How does a binder grip a loop that offers exposed backbone, prolines and charges of both signs? That is the problem at this site on a bacterial putative restriction endonuclease domain-containing protein, and our binder is a nanobody. All structures and binding effects here are computed estimates that experiments would have to confirm.

Target: MASMATMPVSRPLTIEDFETIRDAAVDGRRYELVDGSLVVTPSPSWRHQVVSSRLMAALLASDPDPDRLVVLHAPLDVRLSTDSVVQPDLMVFDTDEPGPRRPVLAVEILSPSTRHIDMGLKWSRYAAAGIGHYWMVDPEEPSVTAWLLEGGAYVEDGRASGDDPVALRRPWSVTLVPADLVRGA

Starting nanobody: QVQLVESGGGLVQAGGSLRLSCAASGFTYRVWRMEWYRQAPGKEREGVAFIYSDGHGTRYADSVKGRFTISRDNAKNTVYLQMNSLKPEDTAVYYCNVVVDIPGSVDENYWGQGTQVTVSA

Numbering runs sequentially along each chain, with no antibody scheme. At the start, the binder's Arg33, Glu35, Tyr37 and Tyr52 hydrogen-bond to the backbone of the target loop between Thr95 and Gly99. Its Arg59 pairs with target Asp96, while its CDR3 loop reaches target Asp77, Pro100 and Arg101. Each candidate is built from the best design so far and compared with it, and mutations always refer to the binder.

Q: Tell me whether V106P/N109D gains or loses affinity for the target.

A: It gains a great deal of predicted affinity, and both mutations carry forward. In CDR3, Val106 packs against target Leu76, Val78 and Phe93 and makes a backbone hydrogen bond with Asp77. Pro106 instead rests against target Asp77 and Arg79, and binder Gly104 also loses its bond to Asp77. Asp109 touches target Pro100, as Asn109 does. These contacts hardly explain the gain. Proline may stiffen the loop, or the added negative charge may suit nearby arginines.

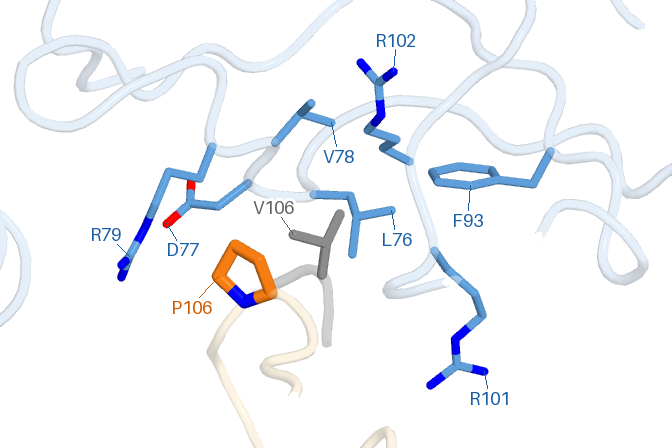
V106P near target Leu76, Asp77, Val78, Arg79 and Phe93, with the old side chain gray, the new one orange and target residues blue. The close-ups each come from a single predicted structure, whose polar contacts are dashed; the text follows the consensus of the predictions, so the two can differ.

Q: Would you be able to tell me whether F50W/D101E damages the interface?

A: Yes, predicted binding suffers. In CDR2, Trp50 packs against target Pro98 just as Phe50 does, and in CDR3, Glu101 keeps Asp101's salt bridge to target Arg101. Both side chains grow without finding new partners, but the contacts leave the loss unexplained.

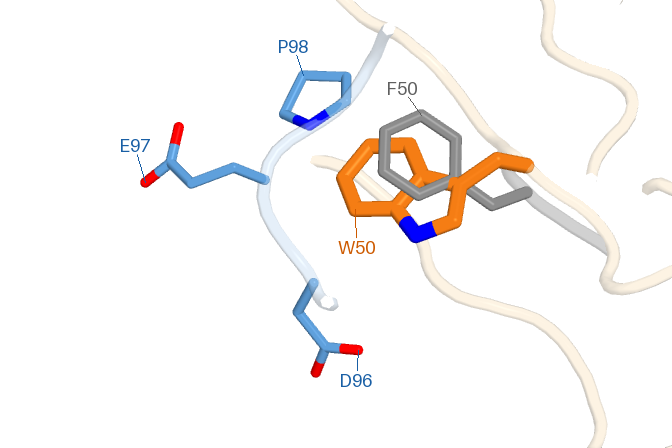
F50W beside target Asp96, Glu97 and Pro98.

Q: I'd welcome your opinion on whether Y52N/S105V pushes affinity up or down.

A: Far down, by prediction. Tyr52 in CDR2 hydrogen-bonds to target Asp96 and the Thr95 backbone, whereas the shorter Asn52 holds nothing steadily. Binder Arg33 and Tyr37 also release target Gly99. In CDR3, Val105 loses serine's faint contact with target Glu19. Removing the tyrosine looks the likelier cause.

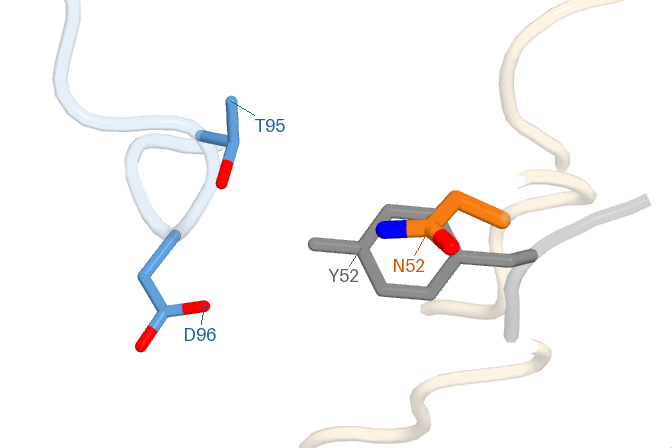
Y52N beside target Thr95 and Asp96.

Q: Can G104Y/S105V be regarded as beneficial for engaging the target?

A: No, it is predicted to be strongly detrimental. Gly104 in CDR3 grazes target Arg22, and Tyr104 merely grazes Asp77. Val105, like serine, stays at the fringe near target Glu19. Binder Glu108 even gains a salt bridge to target Arg79, so the contacts do not account for the drop.

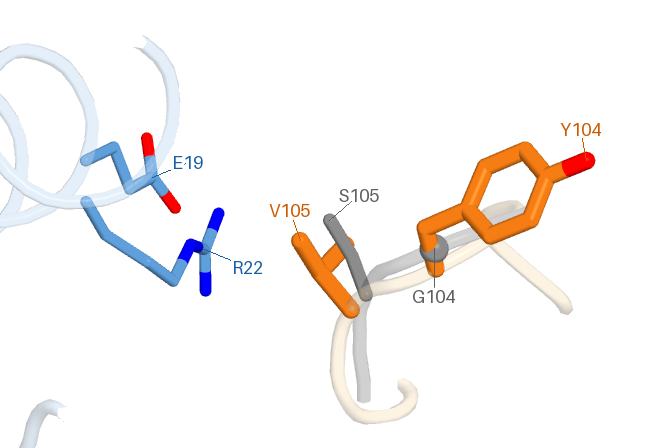
G104Y and S105V with target Glu19 and Arg22.

Q: Tell me whether G104E/D107R gains or loses affinity.

A: It loses heavily in the prediction, and no reliable bound arrangement emerges. Asp107 in CDR3 packs against target Pro100 and holds Arg101 by both a salt bridge and a hydrogen bond to its backbone. Arginine here would face a like charge, a plausible cause, although Glu104 may contribute.

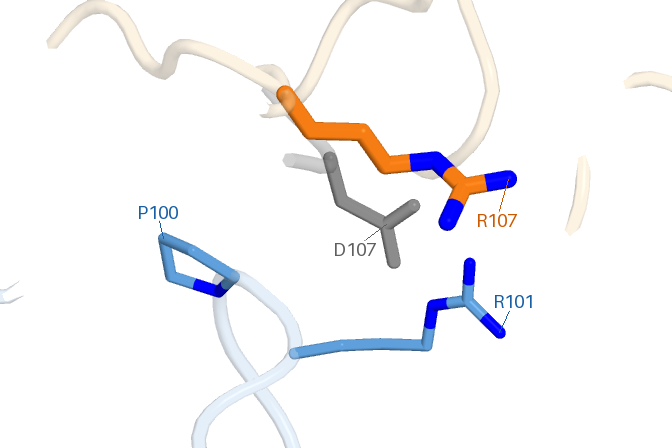
D107R beside target Pro100 and Arg101.

Q: Does Y52S/D109E damage the interface?

A: Yes, predicted binding suffers badly, and the binder's placement becomes uncertain. Serine is probably too short to replace Tyr52's bonds to target Thr95 and Asp96. Glu109 keeps the charge but lengthens a side chain that lies against target Pro100.

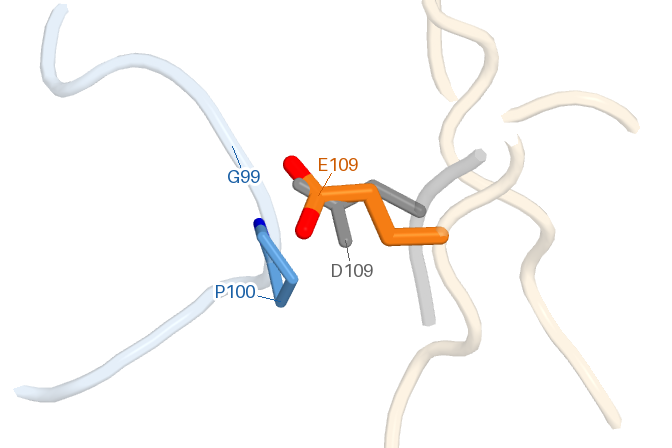
D109E beside target Gly99 and Pro100.

Q: Would you say Y52S/P106A pushes affinity up or down?

A: Down, the prediction says. Ser52 has no lasting partner where tyrosine holds target Thr95 and Asp96, and binder Tyr37 and Phe50 come away from target Pro98. Ala106 preserves proline's contacts with target Asp77 and Arg79, which points toward position 52 without proving it.

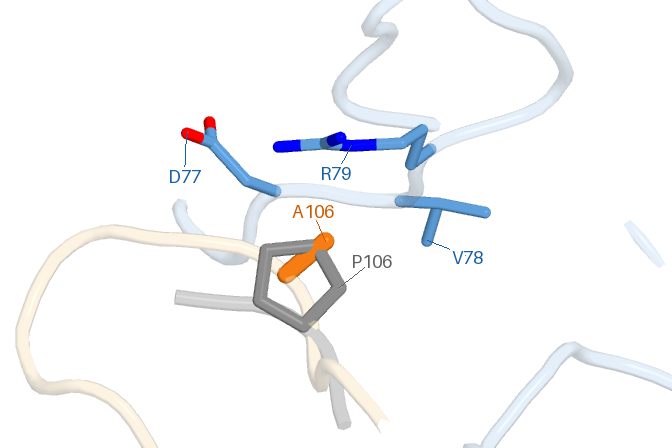
P106A beside target Asp77, Val78 and Arg79.

Q: Can D101G/S105I be regarded as beneficial?

A: No, the computed loss is large, with no trustworthy complex to inspect. Glycine removes the acid that pairs with target Arg101 and may loosen CDR3. Isoleucine puts a branched, greasy group where serine brushes target Glu19. Either could hurt.

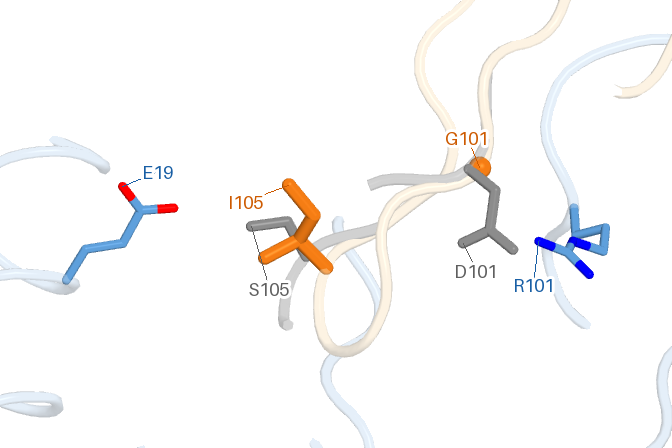
D101G and S105I laid onto the earlier design's pose, with target Glu19 and Arg101.

Q: Tell me whether F50Y/P106N gains or loses affinity.

A: It loses predicted affinity. Tyr50 keeps phenylalanine's packing against target Pro98. Asn106 trades proline's packing on target Asp77 and Arg79 for contact with Val78 and hydrogen bonds to the backbone of Asp77, Arg79 and Arg101. Extra bonds evidently guarantee nothing, and perhaps proline's rigidity is worth more.

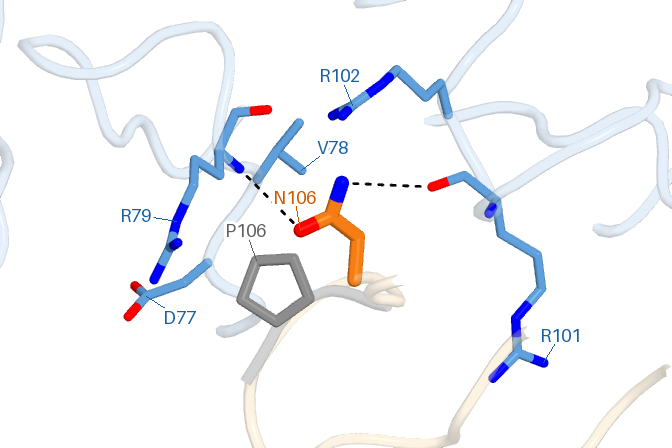
P106N among target Asp77, Val78, Arg79, Arg101 and Arg102.

Q: Would you be able to tell me whether V99A/D107N damages the interface?

A: Yes, severely in the model, which finds no convincing way to dock it. Alanine trims the CDR3 valine that packs against target Gly99. Asparagine keeps Asp107's shape but lacks the charge for a salt bridge with target Arg101.

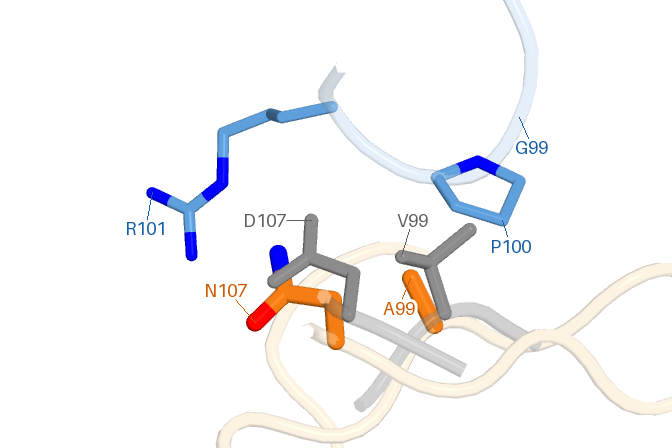
V99A and D107N laid onto the earlier design's pose, with target Gly99, Pro100 and Arg101.

Q: I'd welcome your opinion on whether N97K/G104E pushes affinity up or down.

A: Sharply down, as computed, and the binding geometry is unresolved. Asn97, at the base of CDR3, only skims target Gly99, and Gly104 only skims target Arg22. Such light contacts explain little, though long charged side chains might disturb the loop's shape.

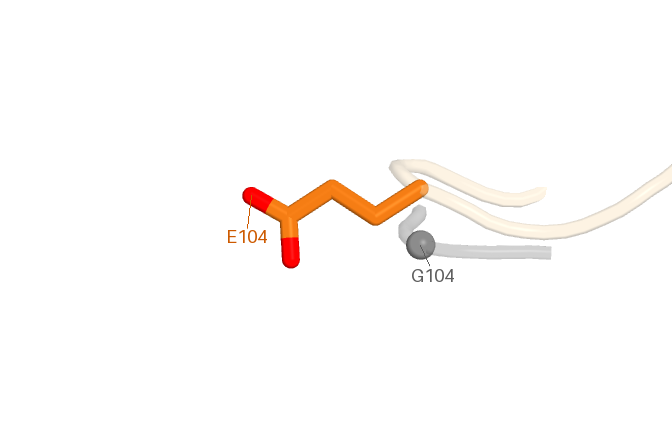
G104E laid onto the earlier design's pose, with no target residue close enough to draw.

Q: Can G104S/D107T be regarded as beneficial?

A: No, predicted binding is far weaker, with no dependable placement. Threonine cannot reproduce Asp107's charge pairing with target Arg101, and serine restricts the backbone at 104. Different replacements for Asp107 now accompany large losses, suggesting that its acid matters.

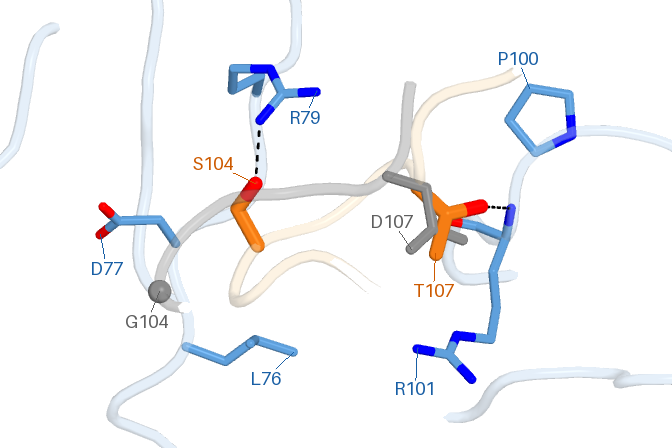
G104S and D107T with target Leu76, Asp77, Arg79, Pro100 and Arg101.

Q: Tell me whether D101Y/D109M gains or loses affinity.

A: It loses much of its predicted affinity, and the model cannot place it with confidence. The binder gives up one acid paired with target Arg101 and another beside target Pro100. Bulky neutral groups probably suit this arginine-bearing stretch poorly.

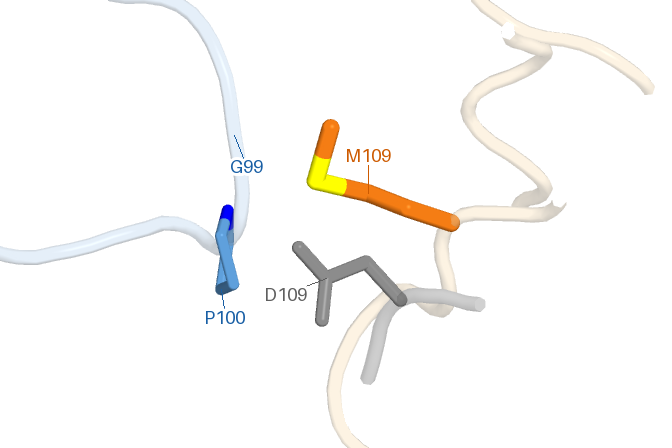
D109M beside target Gly99 and Pro100.

Q: Does P103G/G104Y damage the interface?

A: No, it is predicted to benefit binding, and both mutations carry forward. In CDR3, Pro103 has no steady partner, and Gly103 just brushes target Leu76. Where Gly104 grazes target Arg22, Tyr104 packs against Asp77 and Arg79 and hydrogen-bonds to Arg79. Binder Ser105 now pairs backbone to backbone with both, although Pro106 leaves Asp77. Since G104Y fares badly alongside S105V, the tyrosine may need glycine's flexibility before it, serine after it, or both.

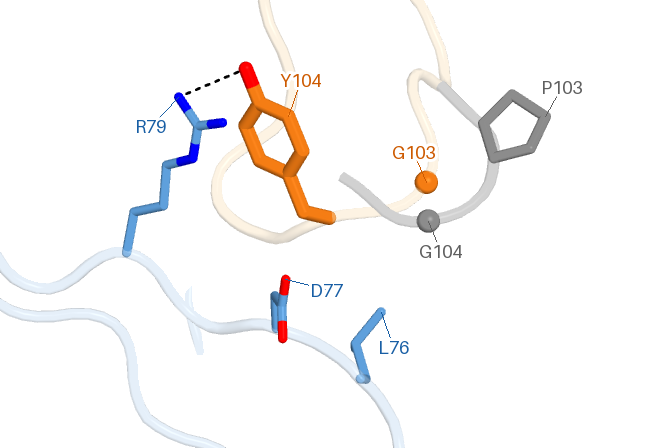
P103G and G104Y near target Leu76, Asp77 and Arg79, with the old binder laid onto the new pose.

Q: Would you say D101Q/Y104R pushes affinity up or down?

A: Steeply down in the prediction, leaving no credible bound structure. Asp101 now only grazes target Arg101, so glutamine has little direct contact to lose. Arg104 replaces the ring lying against target Asp77 and Arg79, and might be repelled by the latter.

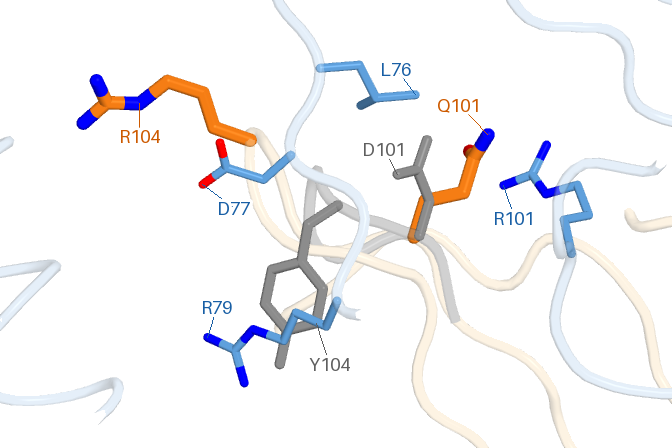
D101Q and Y104R laid onto the earlier design's pose, with target Leu76, Asp77, Arg79 and Arg101.

Q: Can F50Y/Y104N be regarded as beneficial?

A: No, it is predicted to be very detrimental. Tyr50 keeps phenylalanine's packing on target Asp96, adds a hydrogen bond to its backbone and touches Pro98. But Asn104 loses tyrosine's hold on target Arg79 and scarcely reaches Asp77, while binder Ser105 lets go of target Asp77 and Val78. The ring seems to help seat its neighbor.

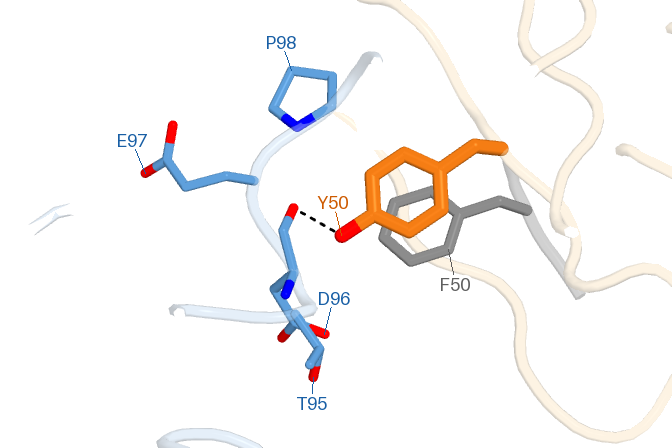
F50Y beside target Thr95, Asp96, Glu97 and Pro98.

Q: Tell me whether G103N/Y104F gains or loses affinity.

A: It suffers a large predicted loss, and where it sits is unclear. Phenylalanine keeps the ring but lacks the hydroxyl that probably bonds to target Arg79. Asparagine reduces the backbone freedom next to target Leu76. We cannot separate the two effects.

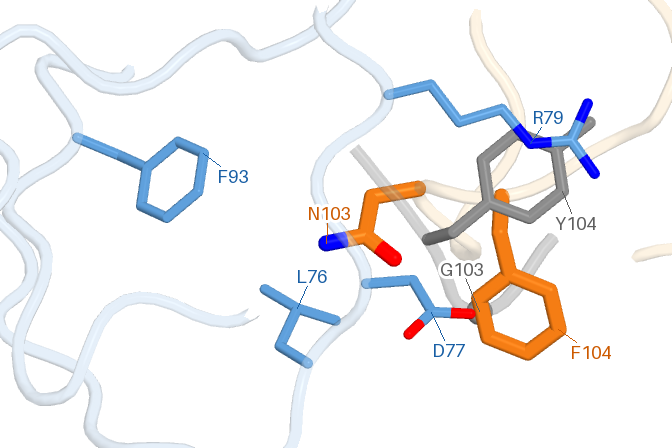
G103N and Y104F laid onto the earlier design's pose, with target Leu76, Asp77, Arg79 and Phe93.

The best design overall carries P103G/G104Y/V106P/N109D. It is predicted to bind far better than the starting nanobody, with moderate confidence in the modelled interface.

Final nanobody: QVQLVESGGGLVQAGGSLRLSCAASGFTYRVWRMEWYRQAPGKEREGVAFIYSDGHGTRYADSVKGRFTISRDNAKNTVYLQMNSLKPEDTAVYYCNVVVDIGYSPDEDYWGQGTQVTVSA

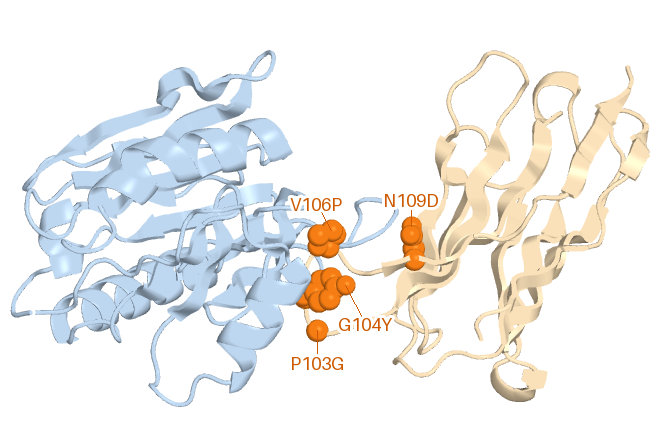
The whole final complex, with the target pale blue, the binder pale orange and side chains that differ from the start as orange spheres.

So what does this target want? Since the mutations come in pairs, preferences at single positions remain inferences. Along target Thr95 to Gly99, the predictions favor polar side chains long enough to reach the backbone: the binder's Arg33, Glu35, Tyr37 and Tyr52, supported by Phe50 packing and Arg59 charge pairing at target Asp96. Around target Pro100 and Arg101 they favor short acids, especially binder Asp107, along with Asp101 and Asp109. At target Asp77 to Arg79 they favor flexible Gly103, the ring and hydroxyl of Tyr104, small Ser105 for backbone pairing, and rigid Pro106.

The predictions argue against shortening binder Tyr52, neutralizing or reversing its CDR3 acids, placing branched hydrophobic residues at 105 or charges at 104, and enlarging Phe50, even when a mutation adds a hydrogen bond.